The target is the ATP-dependent protease subunit HslV: MTTIITVRKGGKVVMAGDGQVSLGQTVMKGNARKVRRIGKGEVIAGFAGATADAFTLLDRLEKKLEQYPGQLMRAAVELAKDWRTDKYLRNLEAMMLVADKSTTLAITGNGDVLEPEHGAIAIGSGGNYAFAAARAMMDTDKSAEEVARQSLDIAADICVYTNHNLVVETLDAE

The starting design is a 63-residue helical minibinder: SEIMRKPVFFIREMRSALKEGNYKEYLYYLGKLVYYYFKYLKDPEDRDLILYMFVEVLEKYFQ

Folding the sequences together gives this model.
């Protein structure tokens, strides 16, 4: 029960996530951190789905990034290979967005690695709302952070599982 | 972190066991989780995170 968006625009890459953790119809927490810096601060990652699965993905990606420093695409492809061959990873109930200075990827619950075609991609309960809003704003003079924040605020107004308590991480882009 | 790997693994095994209706295996990993939680998890944030993961499994399979 999470909404994460990443936006690459104007020399920046931004990832933002809401703070809501829901258990059924009950809000359990409003200030959770769903977006983190990893890879010695060079990679930002956000996740949605089952918390234990998201933790497992983040832990495994951090190890791949240690093994392949500065090589996000290679780390993600190697993680996806492990995902397809390890029965516990193949049935993950989570997705992850990852970005560095040059590359943005979505890693799906099936182990697929996807690149966005519009400079924006979103996941989670309000992801489609945030993505639609971001696409409408990409051709404006708004900064990447403005697009990401405003897209999440729109998603929070629509999605009962998304709040306005945003966590935002930013990197300089190439 | 290293200290979180085992309890996260126990929770995922518990979920898999419930998915298959294997309640003996569920109880086995629940016992391991309870022991590890009280013996080794001292950081309140780590404890809270493990509790959220555990309750997520319960809510999915017991409601």
């Amino acid at each position: 029960m999470t909404t994460i968006i990443t936006v690459r625009k104007g020399g920046k890459v931004v990832m933002a996530g809401d703070g809501q953790v829901s258990l059924g119809q009950t809000v359990m927490k409003g200030n959770a951190r769903k977006v983190r810096r990893i890879g010695k601060g060079e990679v930002i990652a956000g996740f949605a789905g089952a918390t234990a699965d998201a933790f497992t993905l983040l832990d495994r990606l951090e190890k791949k990034l240690e093994q392949y420093p500065g090589q996000l695409m290679r780390a993600a492809v190697e993680l996806a290979k492990d995902w397809r061959t390890d029965k516990y990873l193949r049935n993950l109930e989570a997705m992850m967005l990852v970005a560095d200075k040059s590359t943005t990827l979505a890693i799906t619950g099936n182990g697929d690695v996807l690149e966005p075609e519009h400079g924006a991609i979103a996941i989670g309960s309000g992801g489609n709302y945030a993505f639609a809003a971001a696409r409408a704003m990409m051709d404006t003079d708004k900064s990447a952070e403005e697009v990401a924040r405003q897209s999440l605020d729109i998603a929070a107004d629509i999605c009962v599982y998304t709040n306005h308590n945003l966590v935002v991480e930013t990197l300089d882009a190439e | 972190s290293e200290i979180m790997r085992k309890p996260v693994f126990f929770i995922r095994e518990m979920r898999s066991a419930l998915k298959e209706g294997n309640y003996k295996e569920y109880l086995y990993y629940l016992g391991k989780l309870v022991y590890y939680y009280f013996k080794y998890l001292k950081d309140p944030e780590d404890r809270d995170l493990i509790l959220y993961m555990f309750v997520e499994v319960l809510e999915k399979y017991f409601q």

The site centres on a target helix carrying T51, A52, D53, F55 and D59, flanked by strand residues L23 and M28 and a loop bearing Y88. Binder helix 1 lays M4 and V8 against target F55 and reaches the acidic residues with R5, R12 and R15. Binder helix 3 covers the start of the target helix and the neighbouring strands. Nothing here comes from an experiment: the structures and all effects on binding are a model's predictions. Each mutant is made from, and compared with, the baseline, meaning the best design so far.

## Mutant 1: R12H/K19Y

In binder helix 1, R12 rests on target A52, pairs with D53 and hydrogen-bonds to the Y88 backbone, while binder K19 forms a salt bridge with target E93. With R12H/K19Y, predicted affinity rises, and both edits enter the baseline.

H12 sits against target A52, D53 and Y88 and hydrogen-bonds to T56, while Y19 finds no lasting partner. Binder S16 and Y52 pick up target Y88 and L23 respectively, and binder V8 loses A52. The compact ring may fit the helix surface better, but this mutant cannot separate the two edits.

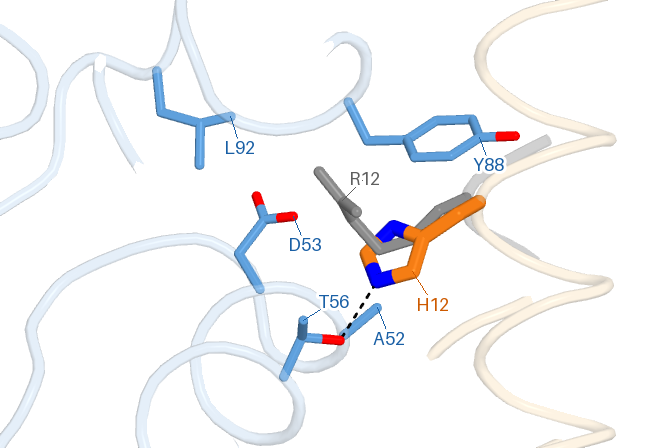
R12H, with the old side chain in gray, the new one in orange, and target A52, D53, T56 and Y88 in blue. Dashes in these pictures mark polar contacts in a single prediction; a bond that most other predictions lack is treated as absent in the text.

## Mutant 2: R5Y

Binder R5, early in helix 1, forms a salt bridge with target D59 but lies near the positive K63. R5Y leaves predicted affinity about level, so the baseline stands. The tyrosine leans on target F55 and D59 and hydrogen-bonds to D59 and K63, which plausibly makes up for the lost ion pair.

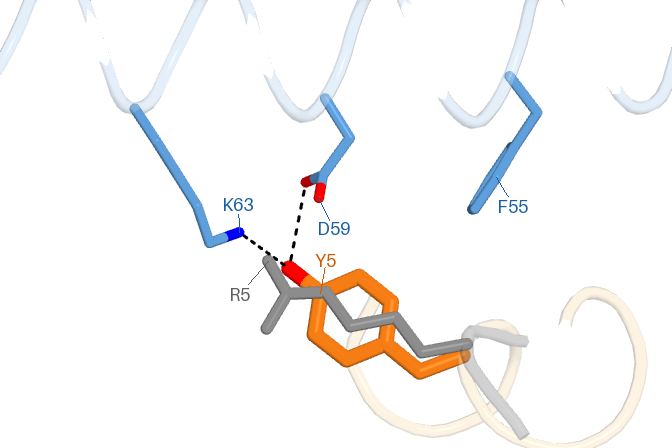
R5Y beside target F55, D59 and K63.

## Mutant 3: M53W

M53W enlarges a helix 3 side chain that nestles against target T51, A52 and F55. The mutant is expected to be a weaker binder and is dropped. Tryptophan contacts target A50, T51 and A52, the binder shifts, and both position 53 and binder M4 lose F55. The rigid indole is probably too bulky for the space methionine fills.

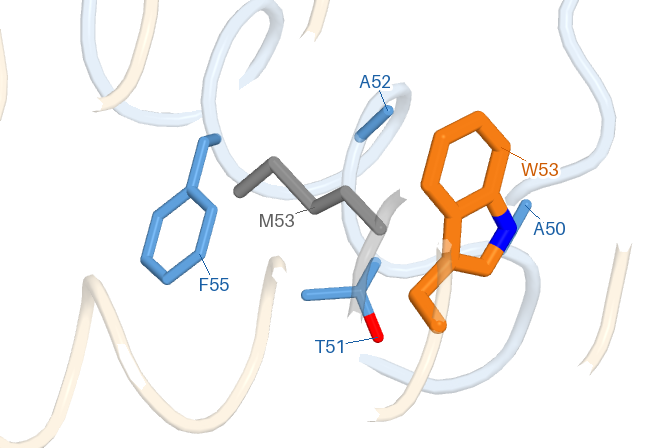
M53W with target A50, T51, A52 and F55.

## Mutant 4: R5L

R5L removes the binder charge that pairs with target D59 and sits close to K63. The prediction hardly moves, and R5 stays. Leucine only grazes target F55 and D59, so the arginine's attraction and repulsion may roughly cancel.

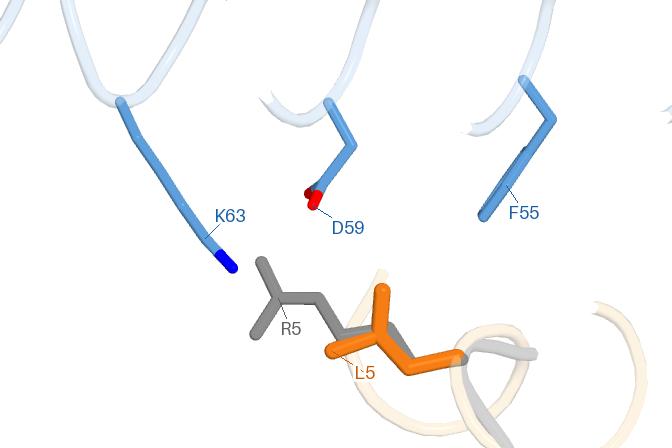
R5L near target F55, D59 and K63.

## Mutant 5: Y52F

Binder Y52 in helix 3 lies on target V21, L23, M28 and T51 and hydrogen-bonds to the S22 backbone. Y52F brings a predicted gain and is carried forward. Phenylalanine keeps the same packing partners without the hydrogen bond. On this largely nonpolar patch, the hydroxyl likely costs more to strip of water than its bond repays.

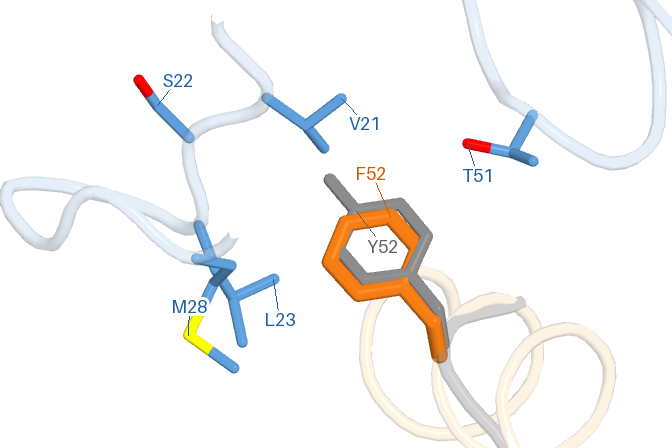
Y52F among target V21, S22, L23, M28 and T51.

## Mutant 6: R15L

Binder R15 in helix 1 forms a salt bridge with target D53 and a hydrogen bond to the Y88 backbone. With R15L, predicted affinity falls sharply, and the edit is discarded. The binder can no longer be placed reliably, presumably because leucine offers neither polar interaction.

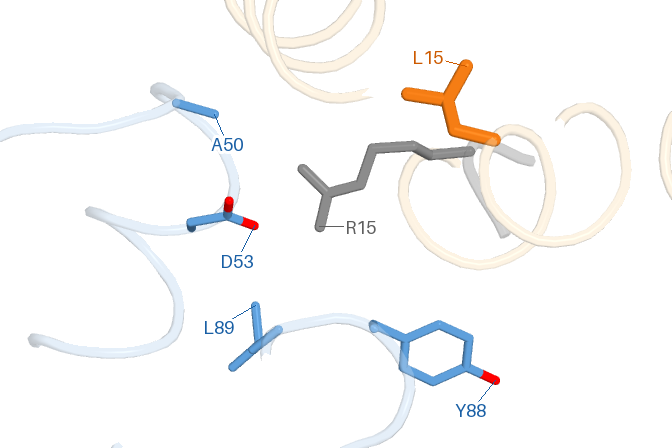
R15L, laid onto the baseline's pose, with target A50, D53, Y88 and L89.

## Mutant 7: M53T

M53T puts a short, branched, polar residue where the binder's methionine spans target T51, A52 and F55. The predicted loss is large, so M53 remains. The docking becomes uncertain; threonine probably cannot reach across the patch.

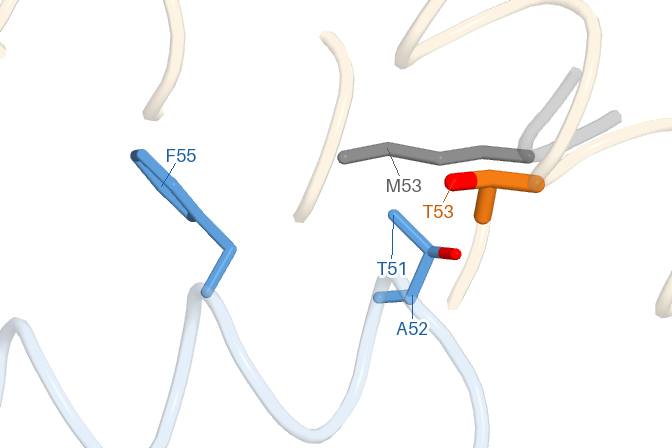
M53T beside target T51, A52 and F55.

## Mutant 8: Y19K

Binder Y19 only brushes target N91, and Y19K restores the starting lysine. The mutant scores far below the baseline, which keeps Y19. No dependable binding mode emerges. Tyrosine thus matters in this background, although its faint contact does not explain why.

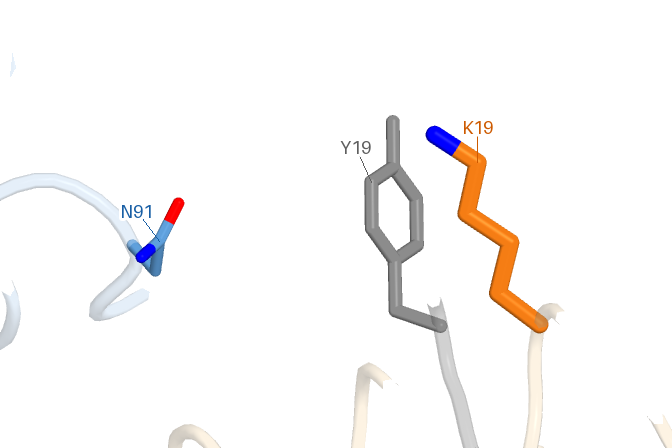
Y19K near target N91.

## Mutant 9: R15Y

R15Y offers a polar aromatic ring in place of the arginine linking target D53 and the Y88 backbone. It is expected to be a much weaker binder and is set aside. Tyrosine holds no stable contact. New interactions elsewhere, including a salt bridge from binder K60 to target D53, apparently cannot compensate.

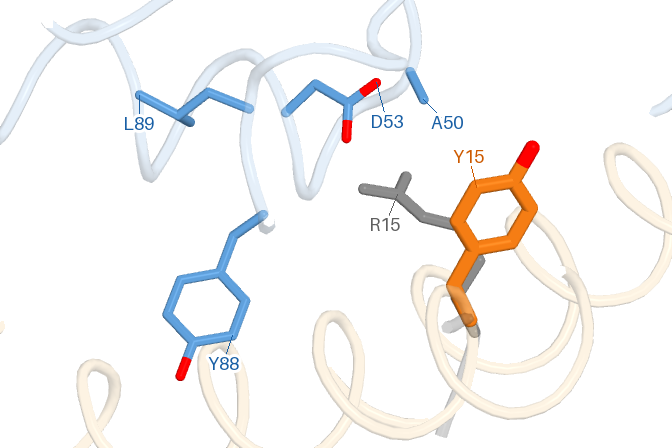
R15Y with target A50, D53, Y88 and L89.

## Mutant 10: R15K

R15K is the conservative edit of the same arginine, keeping a positive charge opposite target D53. Predicted affinity falls steeply, and R15 is retained. Lysine still pairs with target D53 but misses the Y88 backbone. Charge alone seems insufficient: arginine's broad guanidinium can engage helix and loop together.

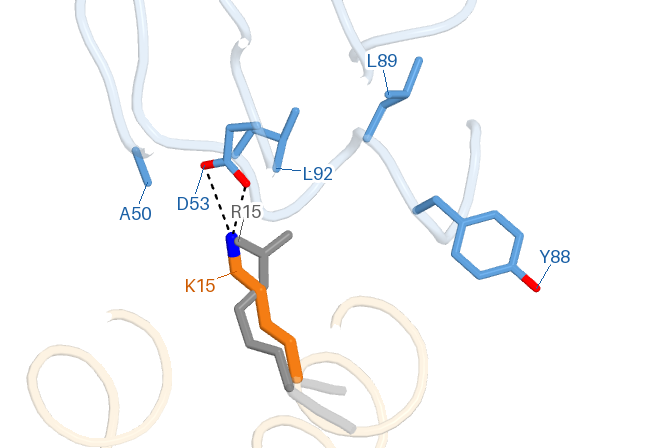
R15K with target D53, Y88, L89 and L92.

## Mutant 11: R15Q

R15Q sets a neutral hydrogen-bonding amide in the binder position that joins target D53 and Y88. The result is a large predicted loss, leaving the baseline unchanged. Glutamine scarcely reaches target D53 and loses the backbone bond, consistent with a need for arginine's length and head group.

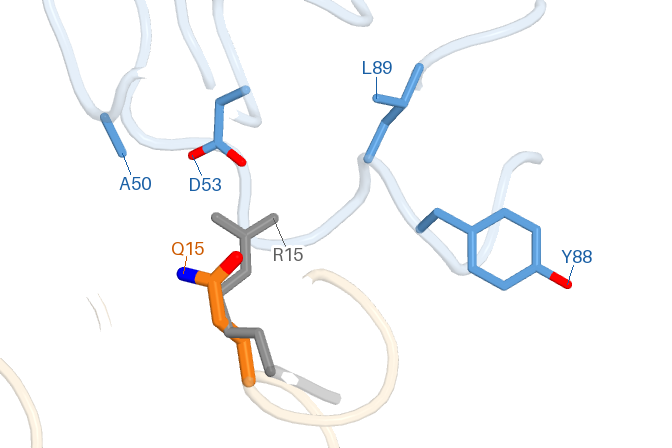
R15Q with target A50, D53, Y88 and L89.

## Mutant 12: L49V/E56D

L49V/E56D shortens two helix 3 side chains. Binder L49 skims target T51, while E56 rests on target A50 and hydrogen-bonds to both the backbone and side chain of T51. The pair scores far below the baseline, and neither edit is kept. The model finds no convincing placement. Aspartate may fall short of T51, but either edit could be responsible.

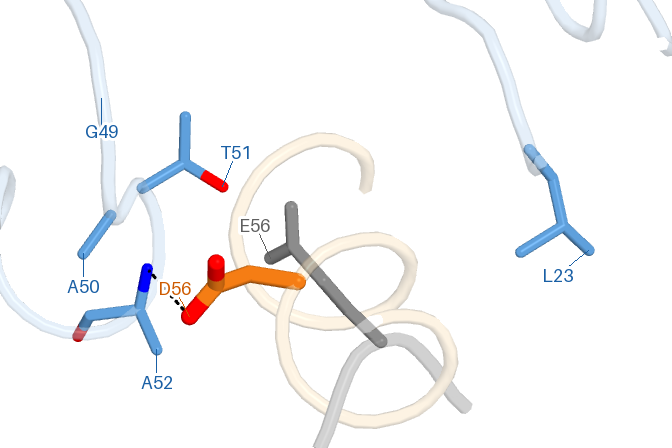
E56D near target L23, G49, A50, T51 and A52.

## Mutant 13: L49G

L49G removes the binder leucine that lightly meets target T51. Predicted affinity drops a long way, and L49 stays. Glycine makes no persistent contact, and binder E13 loses its hold on target Y88. Since leucine touches so little, the cause may be internal, with glycine destabilizing helix 3.

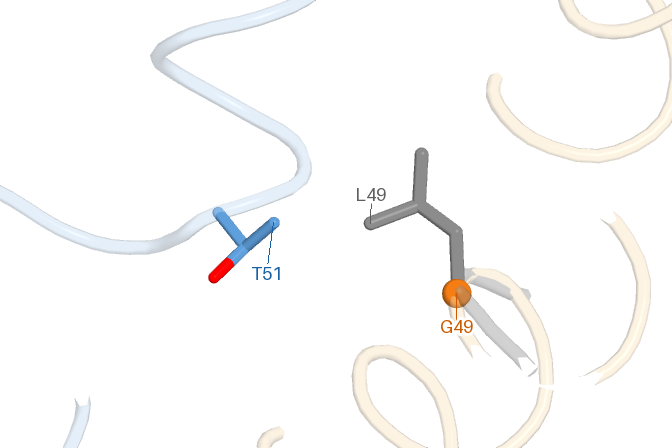
L49G beside target T51.

## Mutant 14: L49Y

L49Y puts a larger side chain at that same glancing contact with target T51. This gives a predicted loss and is not adopted. Tyrosine merely brushes target R33 and T51, which explains little; leucine may simply suit the local packing better.

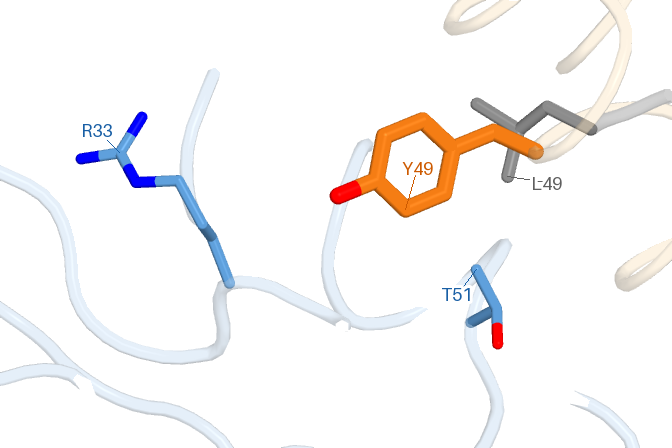
L49Y near target R33 and T51.

## Mutant 15: E56Y

E56Y replaces the binder carboxylate that hydrogen-bonds to target T51. The mutant is expected to bind far more weakly and is rejected. Its position on the target is unresolved. Glutamate likely caps the start of the target helix, accepting a bond from an exposed backbone amide in a way tyrosine cannot match.

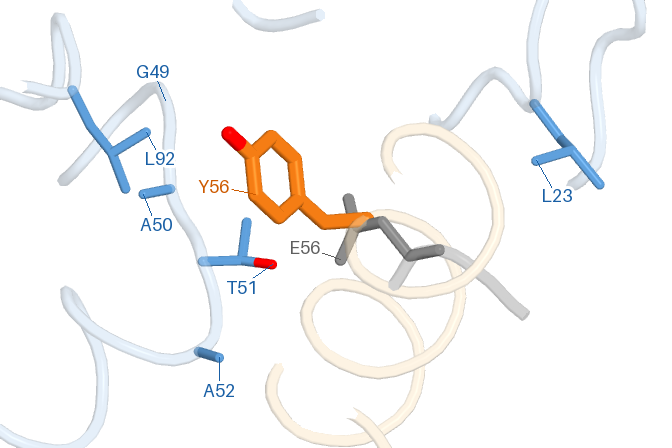
E56Y with target L23, A50, T51, A52 and L92.

## Mutant 16: S16M

Binder S16 in helix 1 tucks against target Y88. S16M scores below the baseline, so serine stays. Methionine settles on no target residue, suggesting that a small side chain fits better beside this ring.

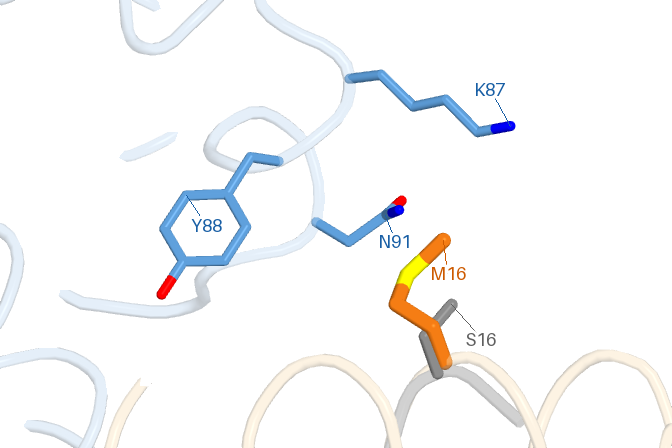
S16M near target K87, Y88 and N91.

## Mutant 17: K60D

K60D reverses a charge near the end of helix 3, where the binder's lysine now has no regular target partner. Predicted affinity rises, and D60 joins the baseline. Aspartate has no partner either, so contacts do not account for the gain; longer-range electrostatics is one possibility.

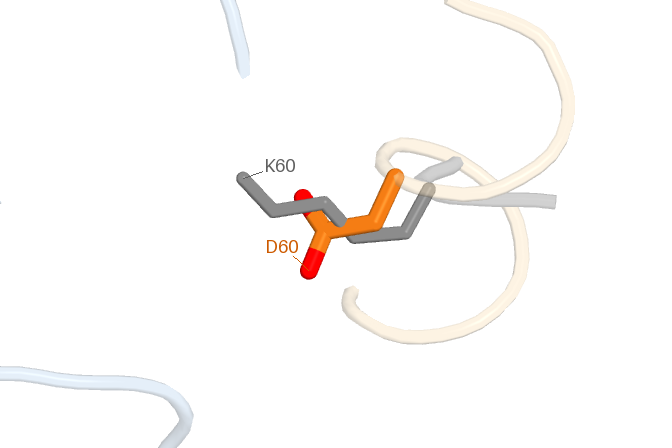
K60D, with no target residue close enough to draw.

## Mutant 18: G31R

G31R adds a long, charged side chain in binder helix 2, at a position with no sustained target contact. It is expected to be a weaker binder, and G31 is retained. Arginine also stays clear of the target, leaving the loss unexplained, though it might crowd the binder's own fold.

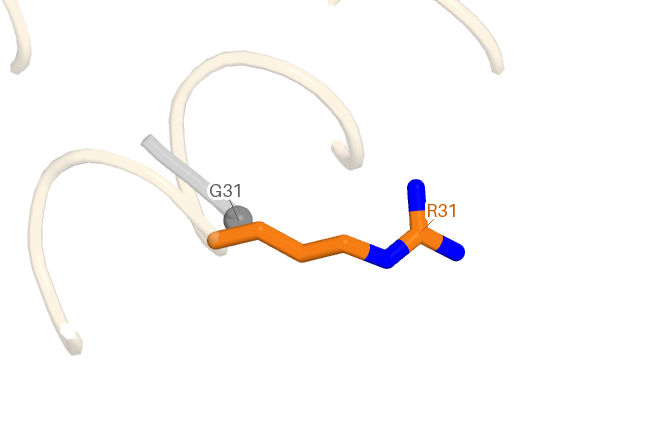
G31R, with no target residue within drawing range.

## Mutant 19: E13M

Binder E13 in helix 1 lies against target Y88 and hydrogen-bonds to it. E13M scores above the baseline and is kept. Methionine preserves the packing without the bond, while binder Y19 gains a hydrogen bond to target R90 and binder H12 lets go of Y88. A flexible nonpolar chain probably suits the aromatic ring better than a carboxylate does.

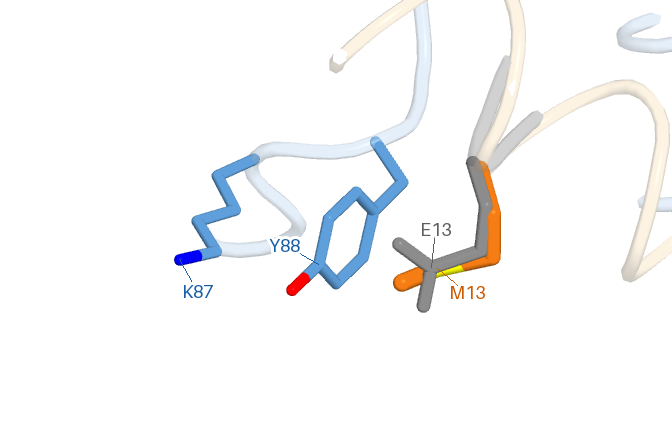
E13M beside target K87 and Y88.

## The final design

The best design overall carries R12H/E13M/K19Y/Y52F/K60D. It scores far above the start, and its interface is predicted with confidence.

Its sequence is: SEIMRKPVFFIHMMRSALYEGNYKEYLYYLGKLVYYYFKYLKDPEDRDLILFMFVEVLEDYFQ

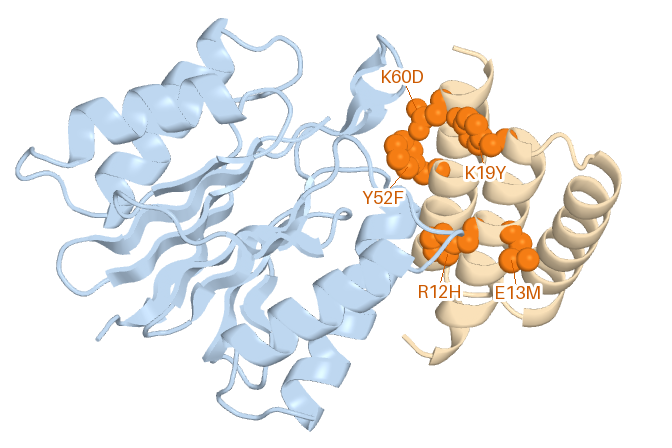
The final complex, with the target in pale blue, the binder in pale orange, and side chains that differ from the start as orange spheres.

## What HslV wants from a binder

The predictions favor two precise polar anchors. Binder position 15 needs arginine to join target D53 to the Y88 backbone, and even lysine is a poor substitute. Position 56 favors glutamate, bonded to target T51 at the start of its helix.

Around these, the model prefers nonpolar side chains of matched size: phenylalanine at 52 on target V21, L23 and M28, methionine at 53 across target T51, A52 and F55, and methionine at 13 with a small serine at 16 against target Y88. Binder M4 and V8 help cover target F55, though neither is varied. Histidine at 12 and tyrosine at 19 are favored as a pair, with separate support only for the tyrosine. Position 5 tolerates tyrosine or leucine, and position 60 prefers aspartate to lysine.

The predictions argue against replacing either anchor, putting a much larger or smaller residue at 53, lengthening 16, or returning lysine to 19. They also favor leaving binder L49 and G31 alone, since a residue with little or no target contact can still be costly to change.